The target is a bacterial G/U mismatch-specific uracil-DNA glycosylase.

Target sequence: MVPDIIAPGLDVLFVGYNPGVASDSQSHHFAGPGNLFWALLVDSQFTPYRLRPENDRDLLLFRLGITNIVDRMTPSSTDLSLQEMSQGAQGLAEKIRQFQPKIVCFLGKDIFRAFMGYKRSMPVSWGYVMADNRDGPGFFVAPNPSRRSTIPYGLRLYYFRSLANIVRYGVHPHIMP

Starting antibody Fv, numbered sequentially along each chain: VH: QVQLQESGPGLVKPSETLSLTCTVSGFISSYSPFHWVRQAPGKGLEWLGVINYKGSTPYNTPFTSRLTISVDTSKNQFSLKLSSVTAADTAVYYCARSNKGYFAHWGQGTLVTVSS VL: EIVLTQSPDFQSVTPKEKVTITCRASQSVLFRLHWYQQKPDQSPKLLIKHATTLESGIPSRFSGSGSGTDFTLTINSLEAEDAATYYCQQGFGDIDTFGQGTKLEIK

In silico complex, binder last:
């Protein structure tokens, strides 16, 4: 069981699929060997130094949080059933309503589809999602930081940097260098 | 807020192609899903398919060979084409926008009659 | 494909009575079951989303219950304006489906 890192006033709530074996055994997020999350945070300048999994709760100092759409441990996100993802989407919506993060960052396209109730075949692109509701959080879809993903590190970093810039400067593209 | 308006010919001959357009006004995101739903006279609602500005998704199984749903992002329009129509395709055709799997926004519907 | 079966197909009802309409899914749709009202020559109107959540602007006499495969729409004190056809719809599967409809008439 990995506790959520969540509080009111977050700039970004990151949403992963599920805890892996290492993360669950250590009770810390993204603790699997070769997981890129912590490197992506420092390389995108979300954090001023590289955090380690045992310091994951320090994210709150930077107004960043972490949850998963499914709370139970699995060795791979491919083990998640459609029913689990759909049930997790309901719970995630309740957390978002309660804690009111400014931006929710889904670390995978299928997490975003499940949360939005989209069909599994619906095309989704990485990046910022224009909100349908002005009063809700902004949404962002970023590559999964897992080593099991084949997406090149540079592309993952591009989207993490894009998100960091939105947090600092807002969504307007003409503000971004 | 979001408004939907169906348009197109009300009469189509058998074996021809039914062609409809849904014009969307108001604010929409590129991921907003827009659906086509039809209702034959005196019958229930039948879902046809869904699309967003990023591309099309599956059609309802009976229509996979005859149905094309497309988008024109410059005009905020979604189109439906149903080929080889018969009298069984006579219906009121609705476009609708979904949110988390439910349809809060519907067009007024347009009746298409397939008659020789 | 997920088949939704409504009951009854038709009901003649007296104003002020409590009315219940059921919807049974051929497989679980969790809470992703929605209810619509349709009056003659009108578009469907959303009443209940996600099994139990009342849509904004809908009178509180409407309520929904259930999860998984068995769902109920309730009208606690029927008004004359509630004469309409009611549909359930699921958005859980890759293909959306509707129930066959339940027509309510006023006696």
């Amino acid at each position: 069981m990995v506790p959520d890192i969540i509080a009111p006033g977050l700039d970004v709530l990151f949403v992963g699929y599920n805890p892996g074996v290492a993360s669950d055994s250590q009770s810390h997020h993204f603790a699997g060997p070769g997981n890129l999350f912590w490197a992506l945070l420092v390389d995108s300048q979300f954090t001023p130094y590289r955090l380690r999994p045992e310091n994951d709760r320090d994210l709150l100092l930077f107004r960043l949080g972490i949850t998963n759409i499914v709370d139970r441990m699995t060795p791979s996100s491919t083990d998640l059933s459609l029913q689990e993802m759909s049930q997790g989407a309901q719970g995630l919506a309740e957390k978002i309503r309660q804690f009111q993060p400014k931006i929710v960052c889904f670390l995978g396209k299928d997490i975003f589809r499940a949360f939005m109730g989209y069909k599994r075949s619906m095309p989704v692109s990485w990046g910022y999602v224009m909100a349908d509701n002005r009063d809700g959080p902004g949404f962002f879809v970023a590559p999964n930081p897992s080593r099991r993903s084949t997406i090149p590190y540079g592309l993952r970093l591009y989207y993490f940097r894009s998100l960091a810039n939105i947090v600092r400067y807002g969504v307007h593209p003409h503000i971004m260098p | 807020q979001v408004q939907l308006q169906e348009s197109g010919p009300g009469l189509v001959k058998p074996s021809e192609t039914l062609s409809l357009t849904c014009t969307v006004s108001g604010f929409i995101s590129s991921y907003s899903p827009f659906h086509w739903v039809r209702q034959a006279p005196g019958k229930g609602l039948e879902w046809l398919g869904v699309i967003n500005y990023k591309g099309s998704t599956p059609y309802n199984t009976p229509f996979t060979s005859r149905l094309t749903i497309s988008v024109d992002t410059s005009k905020n329009q979604f189109s439906l084409k149903l080929s080889s129509v018969t009298a069984a395709d006579t219906a009121v055709y609705y476009c609708a926008r979904s949110n988390k799997g439910y349809f809060a926004h519907w067009g007024q519907g347009t009746l298409v009659t397939v008659s020789s | 494909e997920i088949v939704l079966t409504q009951s009854p197909d038709f009901q003649s009802v007296t104003p002020k009575e409590k009315v219940t309409i059921t919807c049974r899914a051929s497989q679980s749709v969790l809470f992703r079951l929605h209810w619509y009202q349709q009056k003659p020559d009108q578009s469907p109107k959303l009443l209940i989303k996600h099994a139990t959540t009342l849509e904004s602007g809908i009178p509180s006499r409407f309520s929904g219950s259930g999860s998984g495969t068995d769902f109920t729409l309730t009208i606690n004190s029927l008004e004359a304006e509630d004469a309409a056809t009611y549909y359930c719809q699921q958005g859980f599967g890759d293909i959306d489906t509707f129930g066959q409809g339940t027509k309510l008439e006023i006696k």

Nothing here rests on binding measurements: every structure and outcome is a prediction.

What happens when the heavy chain takes S30D, S32Y and K100M together? The result is a predicted gain. Heavy-chain Ser32 offers only a hydrogen bond to target Asp132, while tyrosine keeps that bond, adds one to the same residue's backbone and rests against target Ala131. Heavy-chain Met100 retains lysine's contacts with target Met116 and also reaches Phe115, plausibly because an uncharged chain suits this greasy pair. Heavy-chain position 30 makes no lasting contact either way. No edit can be credited alone, and all three enter the template, the best design so far and the base for the next candidate.

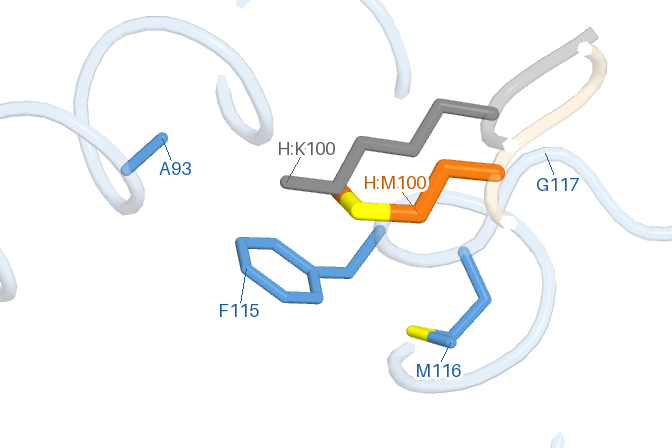
Heavy-chain K100M, with the old side chain gray, the new one orange, and target Ala93, Phe115, Met116 and Gly117 blue. Each close-up shows one of several predicted models, with close polar atoms joined by dashes; some don't hold up in repeat predictions, and the text doesn't count them.

How does light-chain G93R fare in CDR-L3? It brings a large predicted loss. The glycine's backbone hydrogen-bonds to target Lys119, and with arginine the antibody cannot be placed reliably. A bulky positive side chain may crowd the loop or repel that lysine.

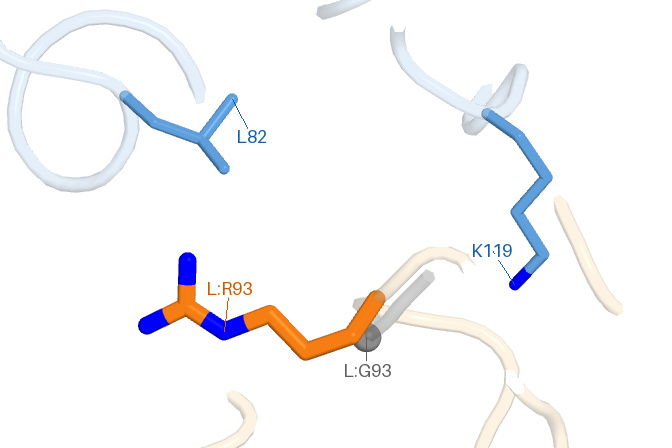
Light-chain G93R, overlaid on the template's pose beside target Leu82 and Lys119.

What about two aspartates, heavy-chain N52D and light-chain G91D? Together they give a large predicted loss. In the template, heavy-chain Asn52 lies against target Met122 and Pro123 and hydrogen-bonds to the proline's backbone, while light-chain Gly91 bonds to target Lys119 through its own backbone. Aspartate lacks asparagine's hydrogen-bond donor and glycine's flexibility. Either could matter, but there is no dependable complex to inspect.

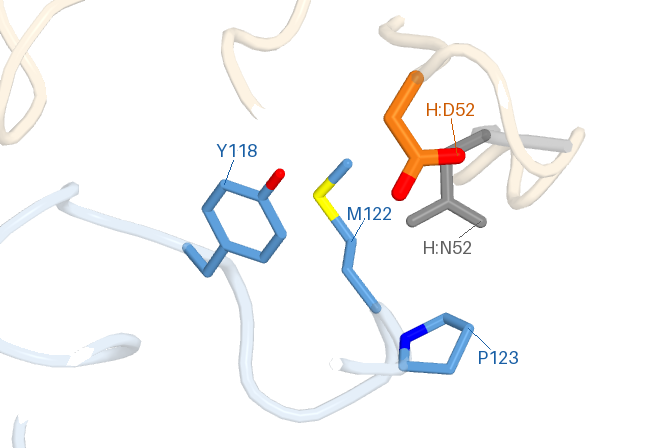
Heavy-chain N52D near target Tyr118, Met122 and Pro123.

What does light-chain G91R do by itself? The predicted loss is large, and the binding arrangement is uncertain. Candidates with either charge at this position have now lost, which suggests that the backbone contact with target Lys119 depends on glycine's small size or flexibility.

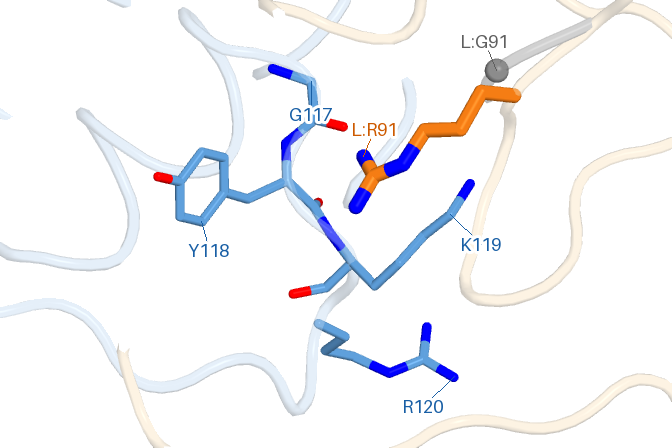
Light-chain G91R, overlaid on the template's pose with target Gly117, Tyr118, Lys119 and Arg120.

Where does heavy-chain R97H with light-chain F31T lead? It leads to a large predicted loss. Heavy-chain Arg97 forms a salt bridge with target Asp132, which a shorter, mostly neutral histidine is unlikely to keep. Light-chain Phe31 leans on target Gln90, and threonine offers less surface. Both explanations are inferences, since the candidate has no trustworthy placement.

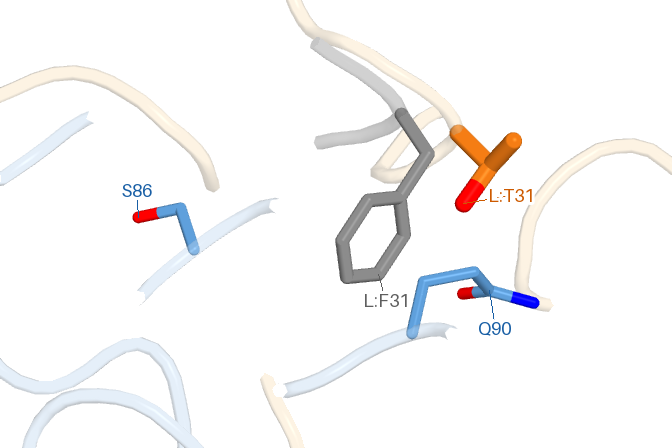
Light-chain F31T beside target Ser86 and Gln90.

How do heavy-chain D30E and K54Y compare with the template? They come out as a predicted loss, with the new contacts unresolved. Heavy-chain Asp30 has no regular partner, whereas heavy-chain Lys54 touches target Pro123 and hydrogen-bonds to Ser125. A rigid ring may fail to copy lysine's reach, although the two edits are not separated.

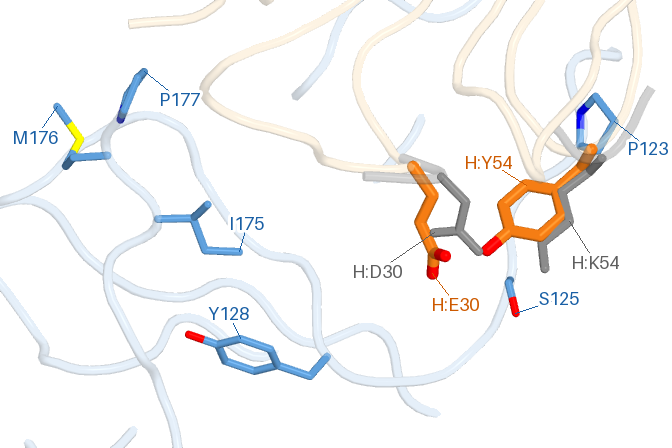
Heavy-chain K54Y and D30E, with target residues including Pro123, Ser125 and Tyr128.

What follows from heavy-chain D30P and V50L plus light-chain F31V? A large predicted loss follows, without a convincing bound structure. Proline could constrain CDR-H1, and leucine changes the shape that heavy-chain Val50 presents to target Met122. In the light chain, valine removes the ring beside target Gln90, as threonine did. Any of these could contribute.

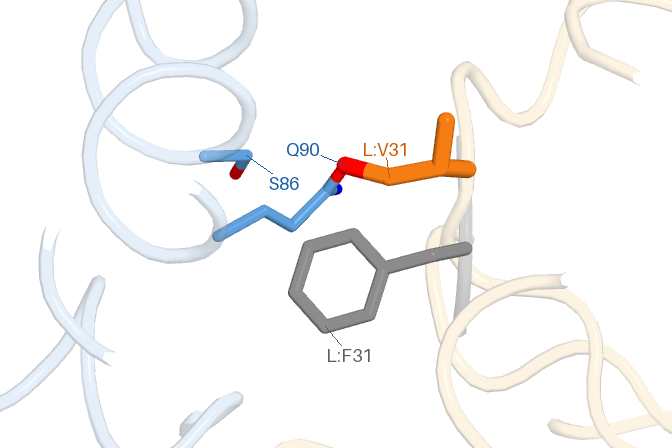
Light-chain F31V next to target Ser86 and Gln90.

What if two phenylalanines turn polar, through heavy-chain F27N and light-chain F92T? This candidate shows a large predicted loss. Heavy-chain Phe27 covers target Met130, Ala131 and Asp132, and light-chain Phe92 meets Leu82 and Ser86 on a target helix. Small polar groups probably cannot replace that packing, though their own contacts remain undetermined.

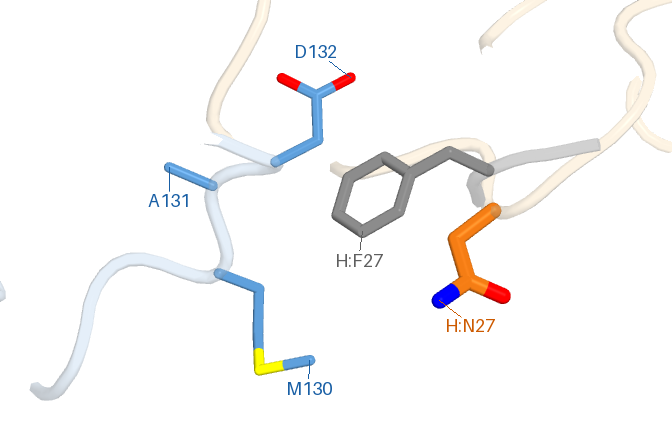
Heavy-chain F27N, overlaid on the template's pose at target Met130, Ala131 and Asp132.

How does the heavy chain respond to Y31R, K54D and M100N? The combination produces a large predicted loss and no well-defined complex. Heavy-chain Tyr31 ordinarily contacts target Phe112, Met116 and Val129, and its backbone bonds to target Tyr118. The other edits replace the lysine that reaches target Ser125 and the methionine lying on target Phe115 and Met116. With three contact sites altered, the cause cannot be assigned.

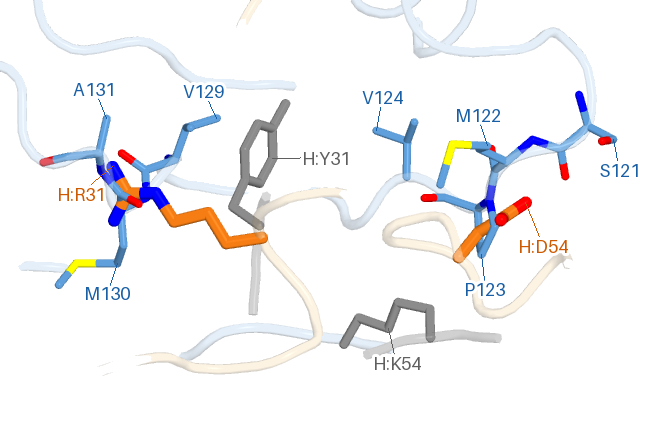
Heavy-chain Y31R and K54D, overlaid on the template's pose near target residues including Met122, Pro123, Val129 and Met130.

What comes of pairing heavy-chain Y32S with M100N? The pair carries a large predicted loss. Returning to serine presumably gives up tyrosine's reach to target Ala131 and the Asp132 backbone, and asparagine is short and polar for the patch at target Phe115 and Met116. No reliable structure emerges to check either idea.

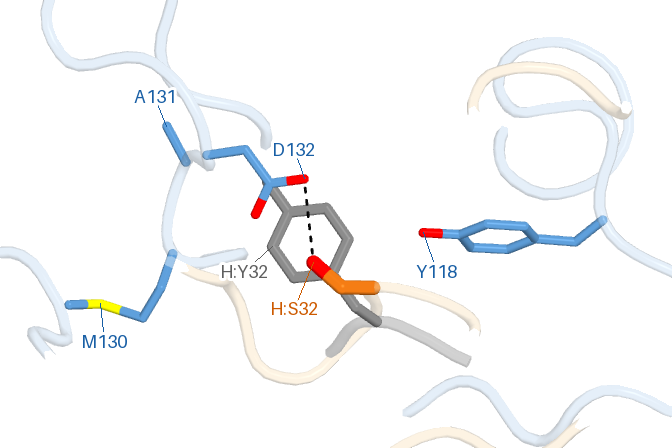
Heavy-chain Y32S with target Tyr118, Met130, Ala131 and Asp132.

What is the effect of heavy-chain N52V alone? It is a large predicted loss, and the antibody finds no settled position. Valine might seem suited to target Met122 and Pro123, but it branches close to the backbone and cannot supply asparagine's hydrogen bond. Shape and polarity appear to count for more here than hydrophobicity.

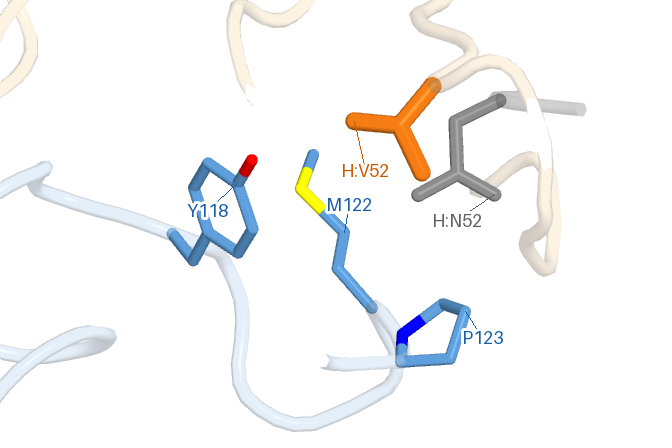
Heavy-chain N52V beside target Tyr118, Met122 and Pro123.

And what of heavy-chain Y31R alone? It yields a predicted gain. Arginine gives up target Phe112 but keeps the contacts with Met116, Val129 and Tyr118. It also reaches target Ala131 and Phe139 and gains hydrogen bonds to the backbones of Pro137 and, through its own backbone, Met130. Its long stem seems to serve for packing while its tip finds a polar partner.

Nearby, heavy-chain Asp30 now engages target Tyr118, Val129 and Met130, while heavy-chain Ser29 and Tyr32 shed some contacts. Y31R joins the template. Its earlier loss therefore probably arose from K54D, M100N or the combination.

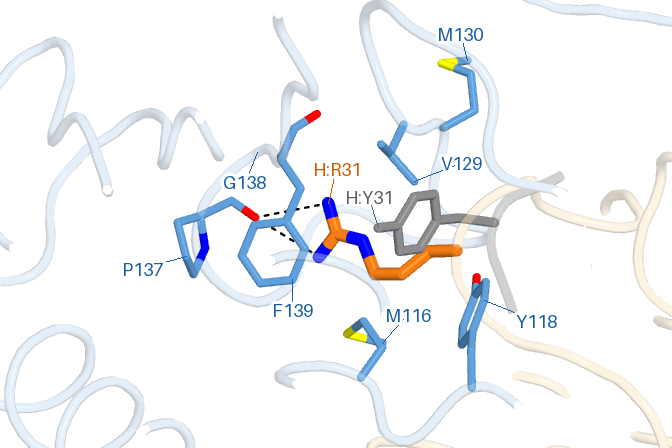
Heavy-chain Y31R, with the earlier binder overlaid on the candidate's pose, among target residues including Met116, Val129, Pro137 and Phe139.

How do heavy-chain N52L and G101S work with light-chain D96E? They amount to a large predicted loss. Heavy-chain Leu52 touches target Tyr118 and Met122 but loses both the packing and the hydrogen bond at Pro123. Heavy-chain Lys54 also leaves that proline, and heavy-chain Asp30 loses contacts with target Val129 and Met130. Heavy-chain position 101 only grazes the target before and after, and light-chain Glu96 preserves the salt bridge to target Lys119. The changes around the proline are a plausible cause, though not an isolated one.

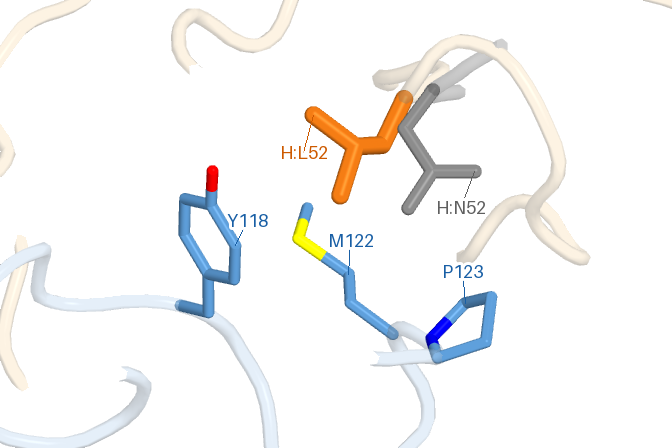
Heavy-chain N52L with target Tyr118, Met122 and Pro123.

What happens when heavy-chain N52V comes with P58V? The predicted loss is large, with no credible bound arrangement. Heavy-chain Pro58 normally sits against target Lys119 and Met122. Valine there does not rescue N52V, and its own effect cannot be read from this pair.

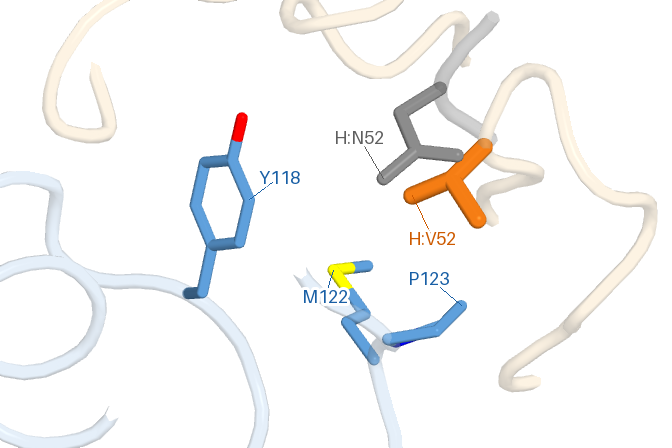
Heavy-chain N52V near target Tyr118, Met122 and Pro123.

What do heavy-chain P33E and light-chain L30T bring? They bring a predicted gain. Heavy-chain Glu33 keeps proline's packing against target Tyr118 and Met122 and adds a hydrogen bond to the Lys119 backbone. Light-chain Thr30 stays against target Gln83 and Ser86 while bonding to the serine, and light-chain Ser28 now bonds to that glutamine. Heavy-chain Tyr32 regains the target Asp132 backbone, although heavy-chain Asp30 loses its recent contacts. Both edits appear to add polar partners without sacrificing their packing, and both are kept, their separate shares unknown.

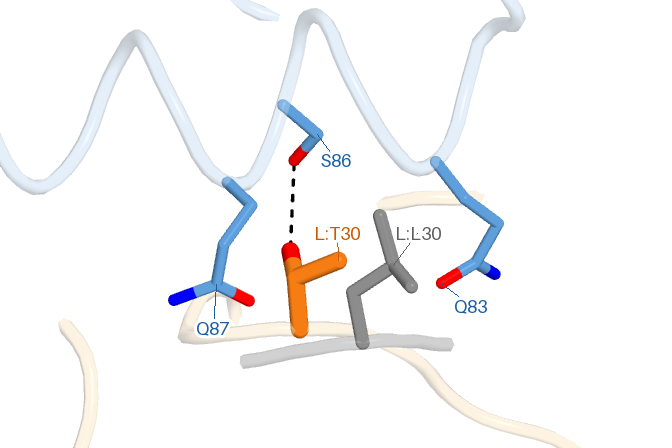
Light-chain L30T beside target Gln83, Ser86 and Gln87.

This candidate is the best overall, a large predicted gain over the start. It carries heavy-chain S30D, Y31R, S32Y, P33E and K100M, together with light-chain L30T.

Final sequence: VH: QVQLQESGPGLVKPSETLSLTCTVSGFISDRYEFHWVRQAPGKGLEWLGVINYKGSTPYNTPFTSRLTISVDTSKNQFSLKLSSVTAADTAVYYCARSNMGYFAHWGQGTLVTVSS VL: EIVLTQSPDFQSVTPKEKVTITCRASQSVTFRLHWYQQKPDQSPKLLIKHATTLESGIPSRFSGSGSGTDFTLTINSLEAEDAATYYCQQGFGDIDTFGQGTKLEIK

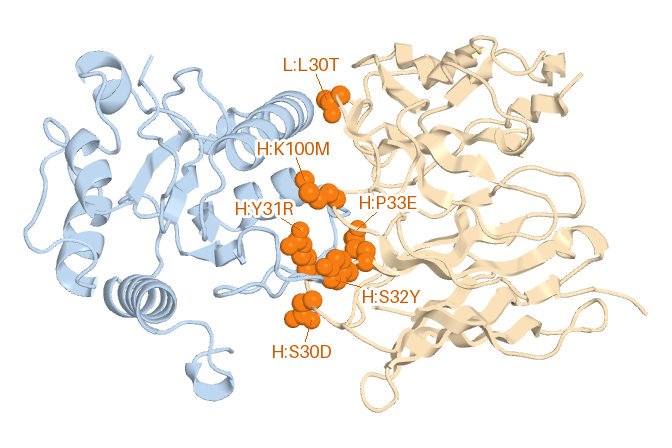
The whole final complex, with the target pale blue, the binder pale orange and side chains that differ from the start as orange spheres.

So what does this target want from a binder? In the heavy chain, the predictions favor aromatic Phe27 and Tyr32 along target residues 130 to 132, with positive Arg97 paired to target Asp132. They favor long Arg31 reaching toward target Phe139, and nonpolar Met100 on target Phe115 and Met116. Along the target loop from Tyr118 to Ser125, they prefer heavy-chain Glu33, Asn52 and Lys54, which can both pack and hydrogen-bond.

In the light chain, they favor small, polar Thr30 and the rings of Phe31 and Phe92 against the target helix around Ser86. Near target Lys119 and Arg120, they favor light-chain glycines at 91 and 93 and acidic side chains at 94 and 96.

The clearest things to avoid are arginine at either glycine and valine at heavy-chain 52, each a large predicted loss by itself. Evidence from combined edits also argues against other replacements of that asparagine, shrinking the contacting rings, or giving up heavy-chain Lys54, Arg97 or Met100.